Mutating a minibinder against a Pseudomonas zinc-binding dehydrogenase

Our target was a zinc-binding dehydrogenase from Pseudomonas: MWTNLFEHDRLLPGETVLVHGGSSGIGLTAIQLANQFGARVLATAGSEAKLETCSSAGTSRAINYREEDFAEVVWAETEGKGVNLILNHGRG

Our starting binder was: SPLADLLAMLESLNDGESKSQEVTHNGRTYRLDARVDYDEDEEEYTITIELYDITDGSPRLVMHIRNIALDLYDENAVLLQIEVRAQAQQ

The two are predicted to dock like this:
Amino acid sequence: MWTNLFEHDRLLPGETVLVHGGSSGIGLTAIQLANQFGARVLATAGSEAKLETCSSAGTSRAINYREEDFAEVVWAETEGKGVNLILNHGRG
Amino acid sequence: SPLADLLAMLESLNDGESKSQEVTHNGRTYRLDARVDYDEDEEEYTITIELYDITDGSPRLVMHIRNIALDLYDENAVLLQIEVRAQAQQ
């Protein structure tokens, strides 16, 4: 049985990543990778079903960009610090 | 940052591509291998990530991610199968 290699020695502690359109194949893989490296992952998507998919891949906060202002949510979620990295591989 | 480099590599992948990126963390060197395959019969993409610890010269697999998806970049992708495995450090 496999467990997360980095649970007690995270490769990239303290980083926060925003993945736009997180329900794409690459987006979901990016969420999983960042989560396995110990990063905090925020993601945006355009429907509740897509948000659930992002959450199942390891997103700590999934943002419905049709319902919320993602910049305000990110600002609140990061306590005003913003994110370290934004992946914008495609519009969600 | 090492995560940013790895995610940039992942974001650059297209059908039929394989790419690798090395990162160093806590005195260990890792190689992340990423590839995308397309199954024309099933009309599905397979996205495979393998992380190797290569510090000692012989690669040791420490993380494996495999996703099967209908689309790579369109948010309408439907994940058909998710598999994430990682070797716990001792």
């Amino acid at each position: 049985m496999w467990t997360n290699l980095f649970e007690h020695d995270r490769l990239l502690p303290g980083e926060t990543v925003l993945v736009h359109g997180g329900s794409s194949g690459i987006g979901l893989t990016a969420i999983q990778l960042a989560n396995q490296f110990g990063a905090r992952v925020l993601a945006t998507a355009g429907s509740e079903a897509k948000l659930e998919t992002c959450s199942s891949a390891g997103t700590s906060r999934a943002i419905n960009y049709r319902e919320e202002d993602f910049a305000e949510v990110v600002w609140a979620e990061t306590e005003g610090k913003g994110v370290n990295l934004i992946l914008n591989h495609g519009r969600g | 940052s090492p995560l940013a480099d790895l995610l940039a590599m992942l974001e650059s992948l297209n059908d039929g591509e394989s790419k690798s990126q090395e990162v160093t963390h806590n005195g260990r060197t890792y190689r992340l291998d990423a590839r995308v395959d397309y199954d024309e019969d099933e009309e599905e993409y397979t996205i495979t990530i393998e992380l190797y610890d290569i510090t000692d010269g012989s690669p040791r697999l420490v993380m494996h991610i495999r996703n099967i998806a209908l689309d790579l970049y369109d948010e309408n992708a439907v994940l058909l199968q998710i598999e994430v495995r990682a070797q716990a450090q001792q």

Every structure and outcome here was predicted by computation, and none was measured.

Mutant 1. With D5S and L7G in the binder's first helix, predicted affinity fell sharply, so the starting design remained our baseline. D5 had no steady contact, but L7 had nestled among target V17, A30, L33, L85 and L87. The mutant could not be placed reliably. Glycine probably emptied that hydrophobic site and loosened the helix, though the mutations were not separated.

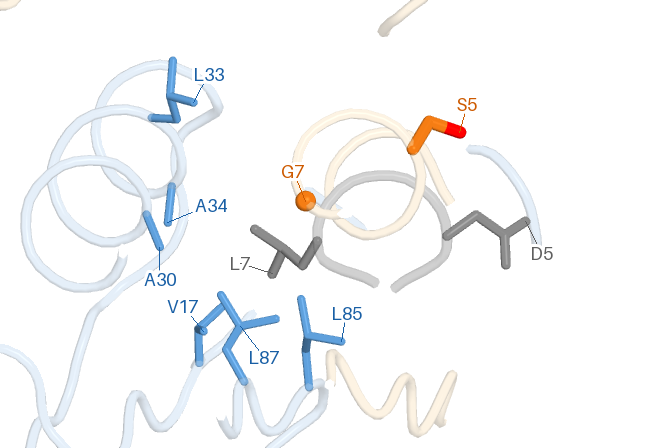
L7G and D5S, with old side chains gray, new ones orange, and target V17, A30, L33, A34, L85 and L87 blue. Each close-up shows one of several predicted models, with close polar atoms joined by dashes; some don't hold up in repeat predictions, and the text doesn't count them.

Mutant 2. Next came L10Q with A69L, and the predicted verdict was a severely impaired binder. In the first helix, L10 had rested against target I26, T29 and A30, while A69 on strand four only grazed target G25. No trustworthy pose emerged. Burying a polar amide in place of leucine was a plausible cause, but extra bulk at 69 may also have mattered.

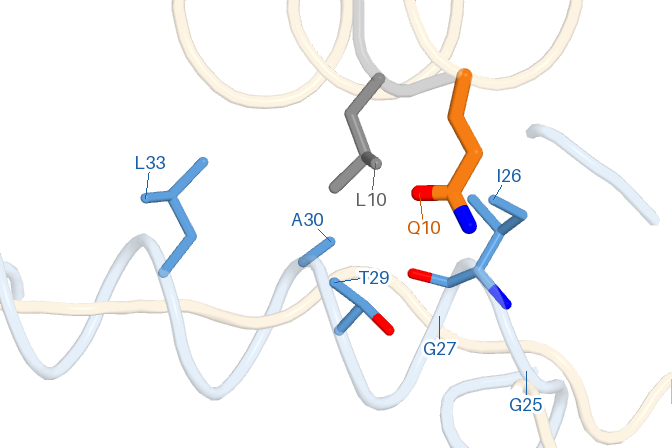
L10Q, overlaid on the earlier pose, near target I26, T29 and A30.

Mutant 3. Scoring A8L with H25I placed predicted binding above the baseline. On strand one, H25 had hydrogen-bonded to the backbone of target R10 and L11. Isoleucine gave up those bonds, kept the packing against target L11 and reached target F37. In the first helix, L8 brushed target L85 and L87, where alanine had made no lasting contact. Added hydrophobic contact at either position could have helped, and both mutations were carried forward.

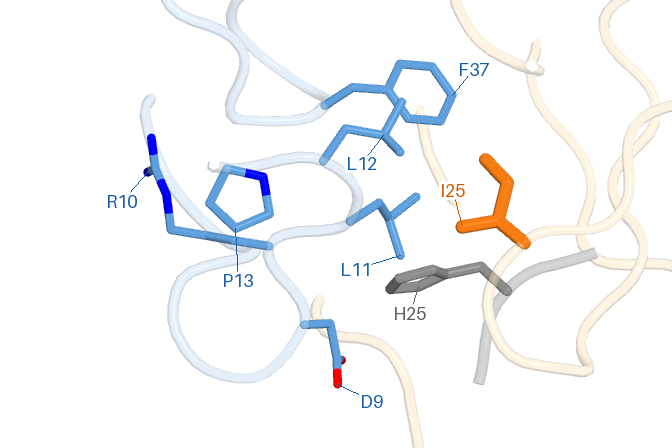
H25I beside target R10, L11, L12 and F37.

Mutant 4. When I82L and A86M were scored, their predicted effect was negligible, and neither was kept. In the second helix, position 82 lost its light contact with target Q32 and S56, while position 86 moved from target L5 to N4. Binder E75 gained a salt bridge to target K50, but V84 left target Q32, so gains and losses may have cancelled.

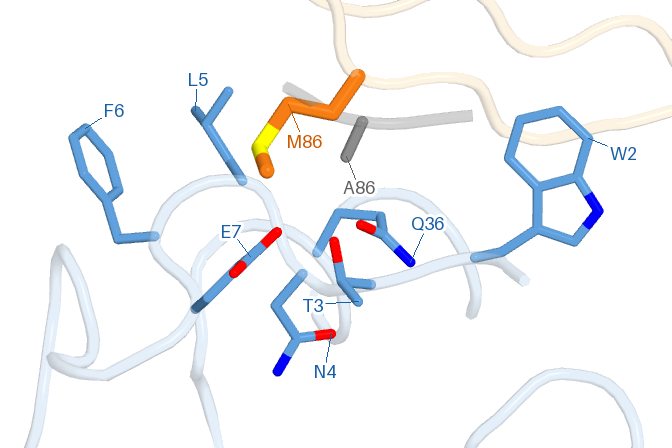
A86M near target N4, L5 and Q36.

Mutant 5. For A4E with E11D, the predicted binding verdict was favorable, and both first-helix mutations joined the baseline. E4 still lay against target L85, despite approaching the like charge of target E15. The shorter D11 kept its packing against target L87 and H89 and a hydrogen bond to the H89 backbone, while losing others. Binder L7 and L8 gained packing against target A34 and L85, respectively. Perhaps the helix sat better, but neither mutation could take the credit alone.

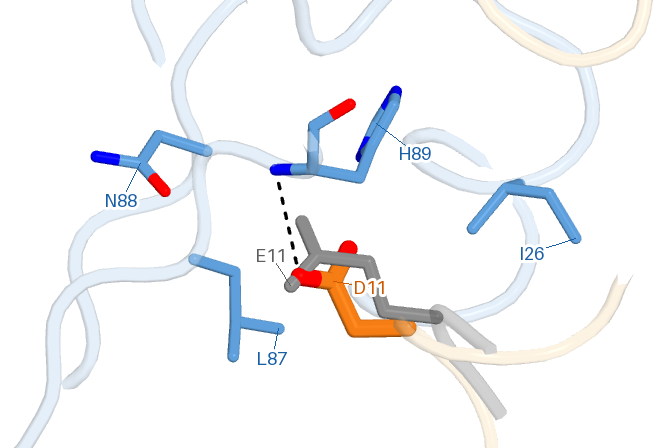
E11D beside target L87, N88 and H89.

Mutant 6. Predicted affinity after S1L stood far below that of the baseline. The binder's terminal serine had hydrogen-bonded to target E15, which leucine merely skimmed. This mutation came alone, suggesting that a small polar residue suited the neighboring carboxylate much better than a greasy one. Serine stayed.

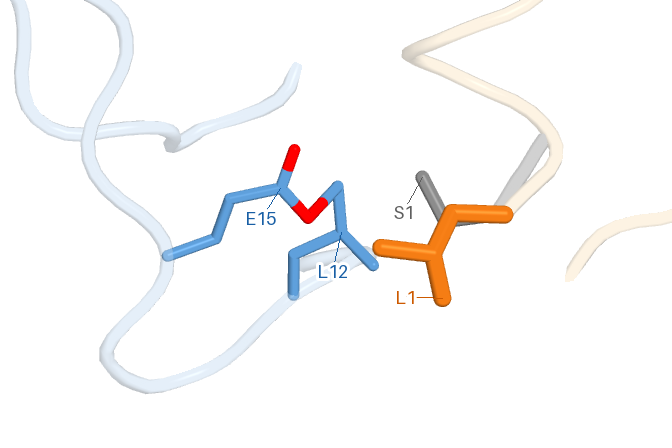
S1L near target L12 and E15.

Mutant 7. With L13M, predicted affinity stayed about where it was, and the baseline was unchanged. This loop leucine had only grazed target I26, and methionine found no steady partner. Apparently there was little to lose here.

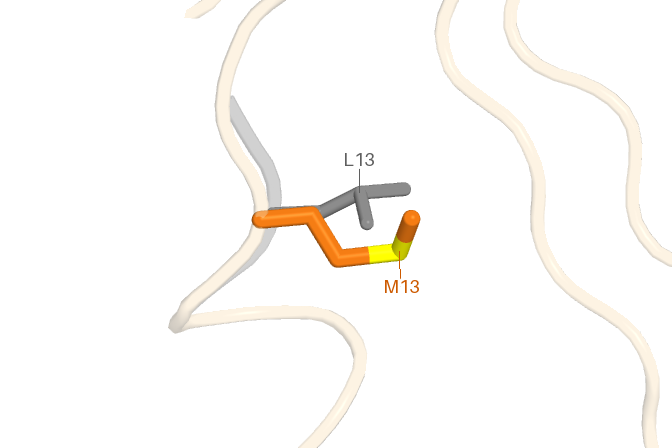
L13M, with no target residue close enough to be drawn.

Mutant 8. Then came Q89M, predicted to be an equivalent binder and not retained. At the end of the second helix, glutamine had brushed target L5, and methionine brushed target T3 and L5. Such glancing contact probably buried too little surface to reward a more hydrophobic side chain.

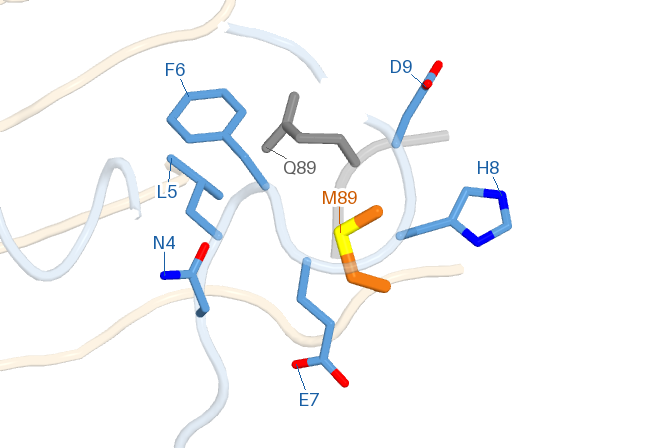
Q89M near target N4, L5 and F6, with the old binder overlaid on the new pose.

Mutant 9. Scoring L72M with A86I put predicted binding far below the baseline. The backbone of loop residue L72 had hydrogen-bonded to target S24, G25 and I26, and the residue also leaned on I26. A86 had only skimmed target L5 and Q36. The mutant had no reliable pose and was dropped. Methionine may have disturbed the loop's fit, although a branched residue at 86 could also have contributed.

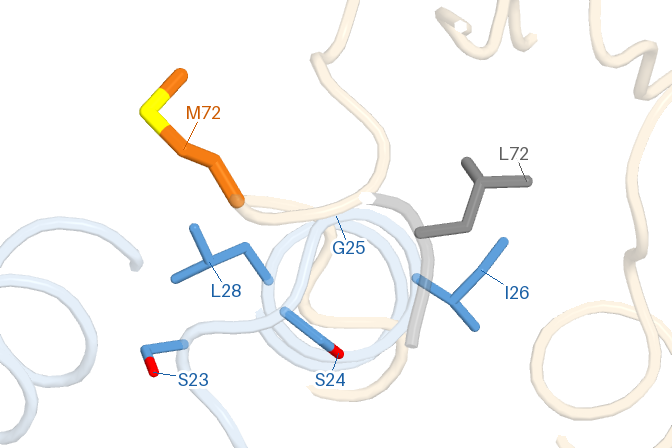
L72M, overlaid on the earlier pose, beside target S24, G25 and I26.

Mutant 10. Once scored, L3I with L10G was predicted to be highly detrimental and was discarded. In the first helix, L3 had covered target A34 and F37, and L10 had covered target T29 and A30. Again, no dependable pose remained. Both mutants lacking L10 had now fared badly, suggesting a need for its hydrophobic bulk, though each carried another mutation.

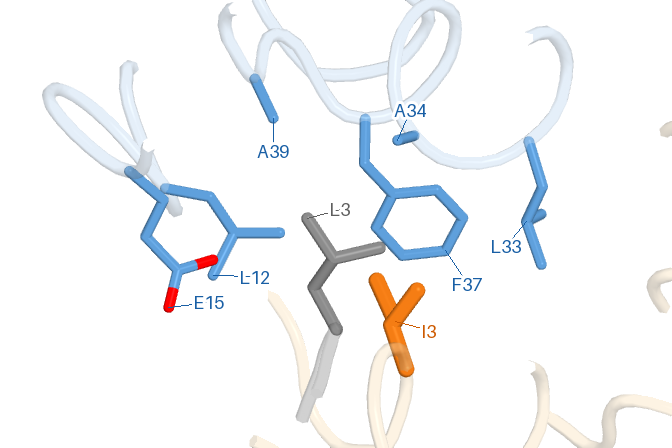
L3I, overlaid on the earlier pose, near target L12, A34 and F37.

Mutant 11. Turning to I82Q, the predicted verdict was favorable, and this became the baseline. Isoleucine had grazed target Q32, whereas glutamine grazed target I86 in a shifted pose. Binder L10, I49 and M63 gained packing against target I26, L33 and F37, respectively, while binder L32 and I65 left target L33. Glutamine's own contact explained little, so the benefit may have come from reseating the binder.

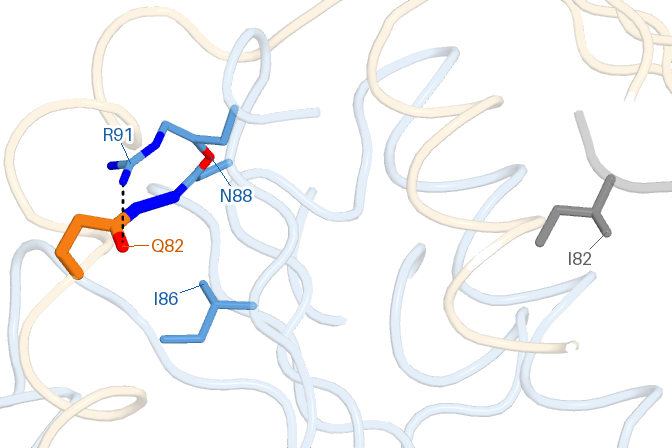
I82Q near target I86, N88 and R91, with the old binder overlaid on the new pose.

Mutant 12. After L7I and H64Y, computed affinity stood far below the baseline, and both were rejected. Isoleucine kept target V17, L85 and L87 but lost A30, L33 and A34. On strand four, tyrosine lost histidine's faint contacts with target W2, T3 and N4. The pose also moved. Isoleucine branches closer to the backbone than leucine and plausibly fitted the site poorly, though its effect was not isolated.

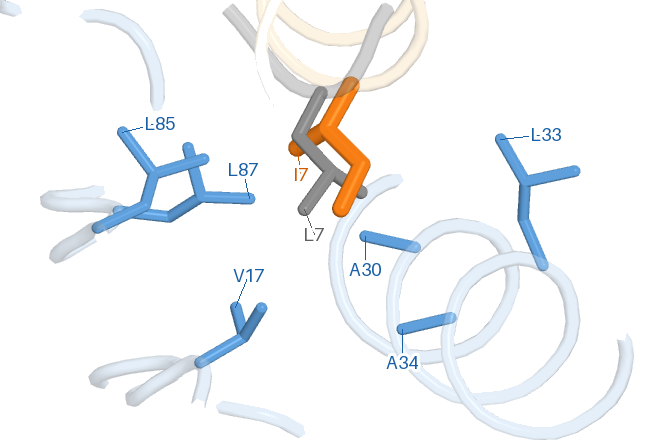
L7I among target V17, A30, L33, A34, L85 and L87.

Mutant 13. With V62I and Q82W, modelled affinity fell, and the baseline held. On strand four, position 62 lost its packing against target F6. Tryptophan lay loosely by target Q32 and S56, away from target I86, and in the altered pose binder I49 left target L33. Either mutation could have been responsible.

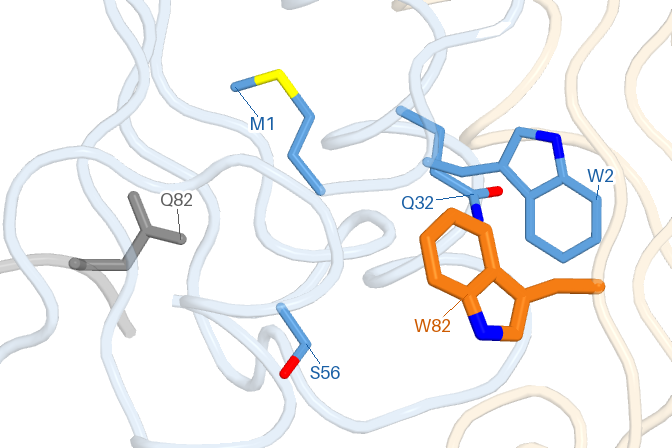
Q82W near target Q32 and S56, with the old binder overlaid on the new pose.

Mutant 14. Next was N67R with D71N, predicted to be an impaired binder and set aside. On strand four, N67 had hydrogen-bonded to target T29 and Q32, but arginine kept only the bond to Q32. In the adjoining loop, positions 71 and 72 lost their backbone bonds to target G25. Together, the mutations seemed to unsettle a closely fitted polar network.

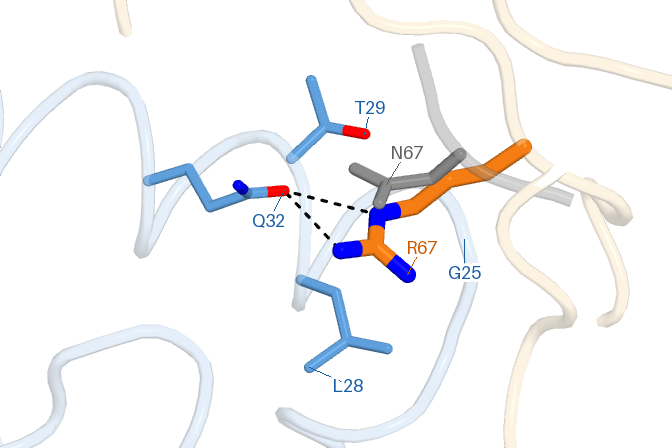
N67R beside target G25, L28, T29 and Q32.

Mutant 15. Scoring Q82S placed predicted binding below the baseline, so glutamine stayed. Serine exchanged the light touch on target I86 for a hydrogen bond to target Q32. However, the pose shifted, separating binder I49 from target L33 and binder N67 from target L28. The new bond apparently did not repay the lost packing, and polarity alone was not enough at 82.

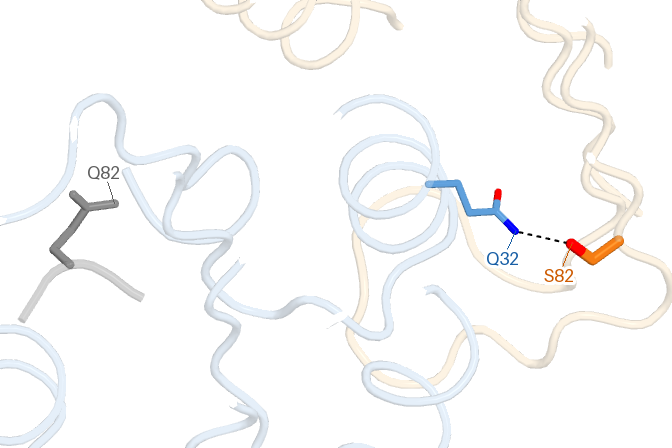
Q82S beside target Q32, with the old binder overlaid on the new pose.

Mutant 16. When V62E and N76E were scored, the predicted change was inconsequential, and neither was adopted. E62 lost valine's packing against target F6. Loop residue E76 stayed against target Y65 and added a salt bridge to target R66. The gain may have offset the loss, or both may have mattered little.

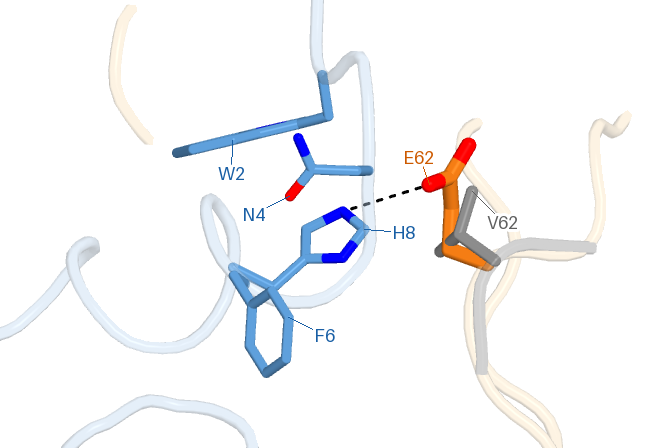
V62E near target W2, N4, F6 and H8.

Mutant 17. For S12E, the predicted binding verdict was unfavorable, and serine remained. Neither residue made steady contact with the target from this first-helix position. Binder V84 left target W75, but that had also happened without net cost in the previous mutant. The contacts did not explain this result.

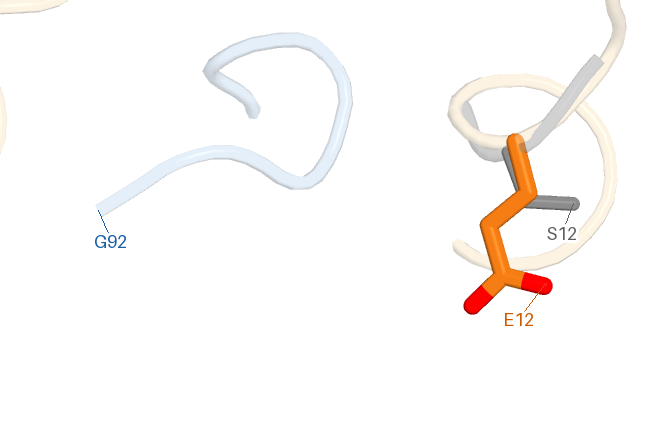
S12E near target G92.

Mutant 18. Expected affinity after Q87K stood roughly level with the baseline, which was retained. In the second helix, glutamine had lacked a steady partner, and lysine only just reached target W75. Binder P2 gained target L12 while binder V84 lost target W75, apparently a minor exchange.

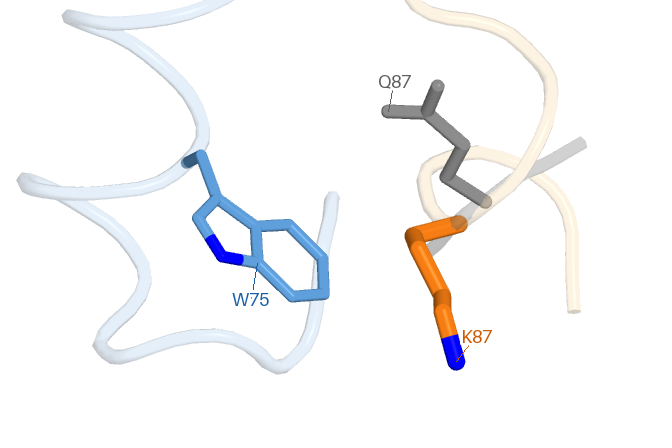
Q87K near target W75.

Mutant 19. With D11R, predicted affinity fell steeply, and aspartate was kept. D11 had lain against target L87 and H89 and hydrogen-bonded to the backbone of target N88 and H89. Arginine retained only the L87 contact. A carboxylate can accept hydrogen bonds from backbone amides, whereas arginine's side chain cannot, which probably explained why both acids had suited this site.

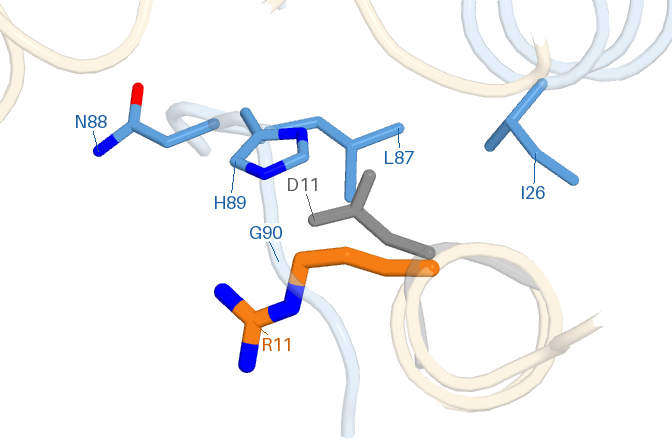
D11R beside target L87, N88 and H89.

The best design overall was mutant 11, carrying A4E, A8L, E11D, H25I and I82Q. It had a confidently modelled interface and was predicted to bind far better than the start.

Its sequence was: SPLEDLLLMLDSLNDGESKSQEVTINGRTYRLDARVDYDEDEEEYTITIELYDITDGSPRLVMHIRNIALDLYDENAVLLQQEVRAQAQQ

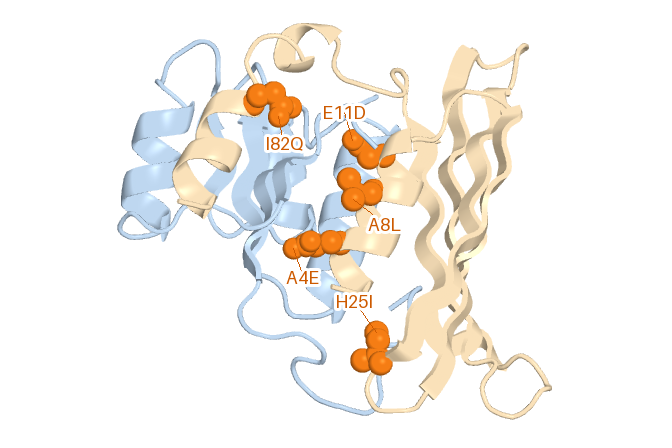
The final complex, with the target pale blue, the binder pale orange, and side chains that differ from the start as orange spheres.

So what did this target want? The predictions favored a leucine-rich face on the binder's first helix, with L3 against target A34 and F37, L7 among target V17, A30, L33, A34, L85 and L87, and L10 against target I26, T29 and A30. Flanking that face, they favored serine at 1 for target E15 and an acid at 11 for the backbone of target N88 and H89. Hydrophobic L8 and I25 were favored as a pair, as were E4 and D11.

Elsewhere, the predictions favored keeping binder N67 for hydrogen bonds to target T29 and Q32, and D71 and L72 for a close backbone fit around target G25. Nonpolar binder residues I47, I49, L51 and M63 supplied further packing. At 82, glutamine did best of the residues tried, possibly through its effect on the pose.

The predictions argued against leucine at 1, arginine at 11, glutamate at 12 and serine at 82. Paired mutations also cautioned against shrinking or reshaping L7, replacing L10 with glycine or a polar residue, and disturbing the loop around L72. Swaps at the fringe, at binder positions 13, 87 and 89, offered no predicted gain.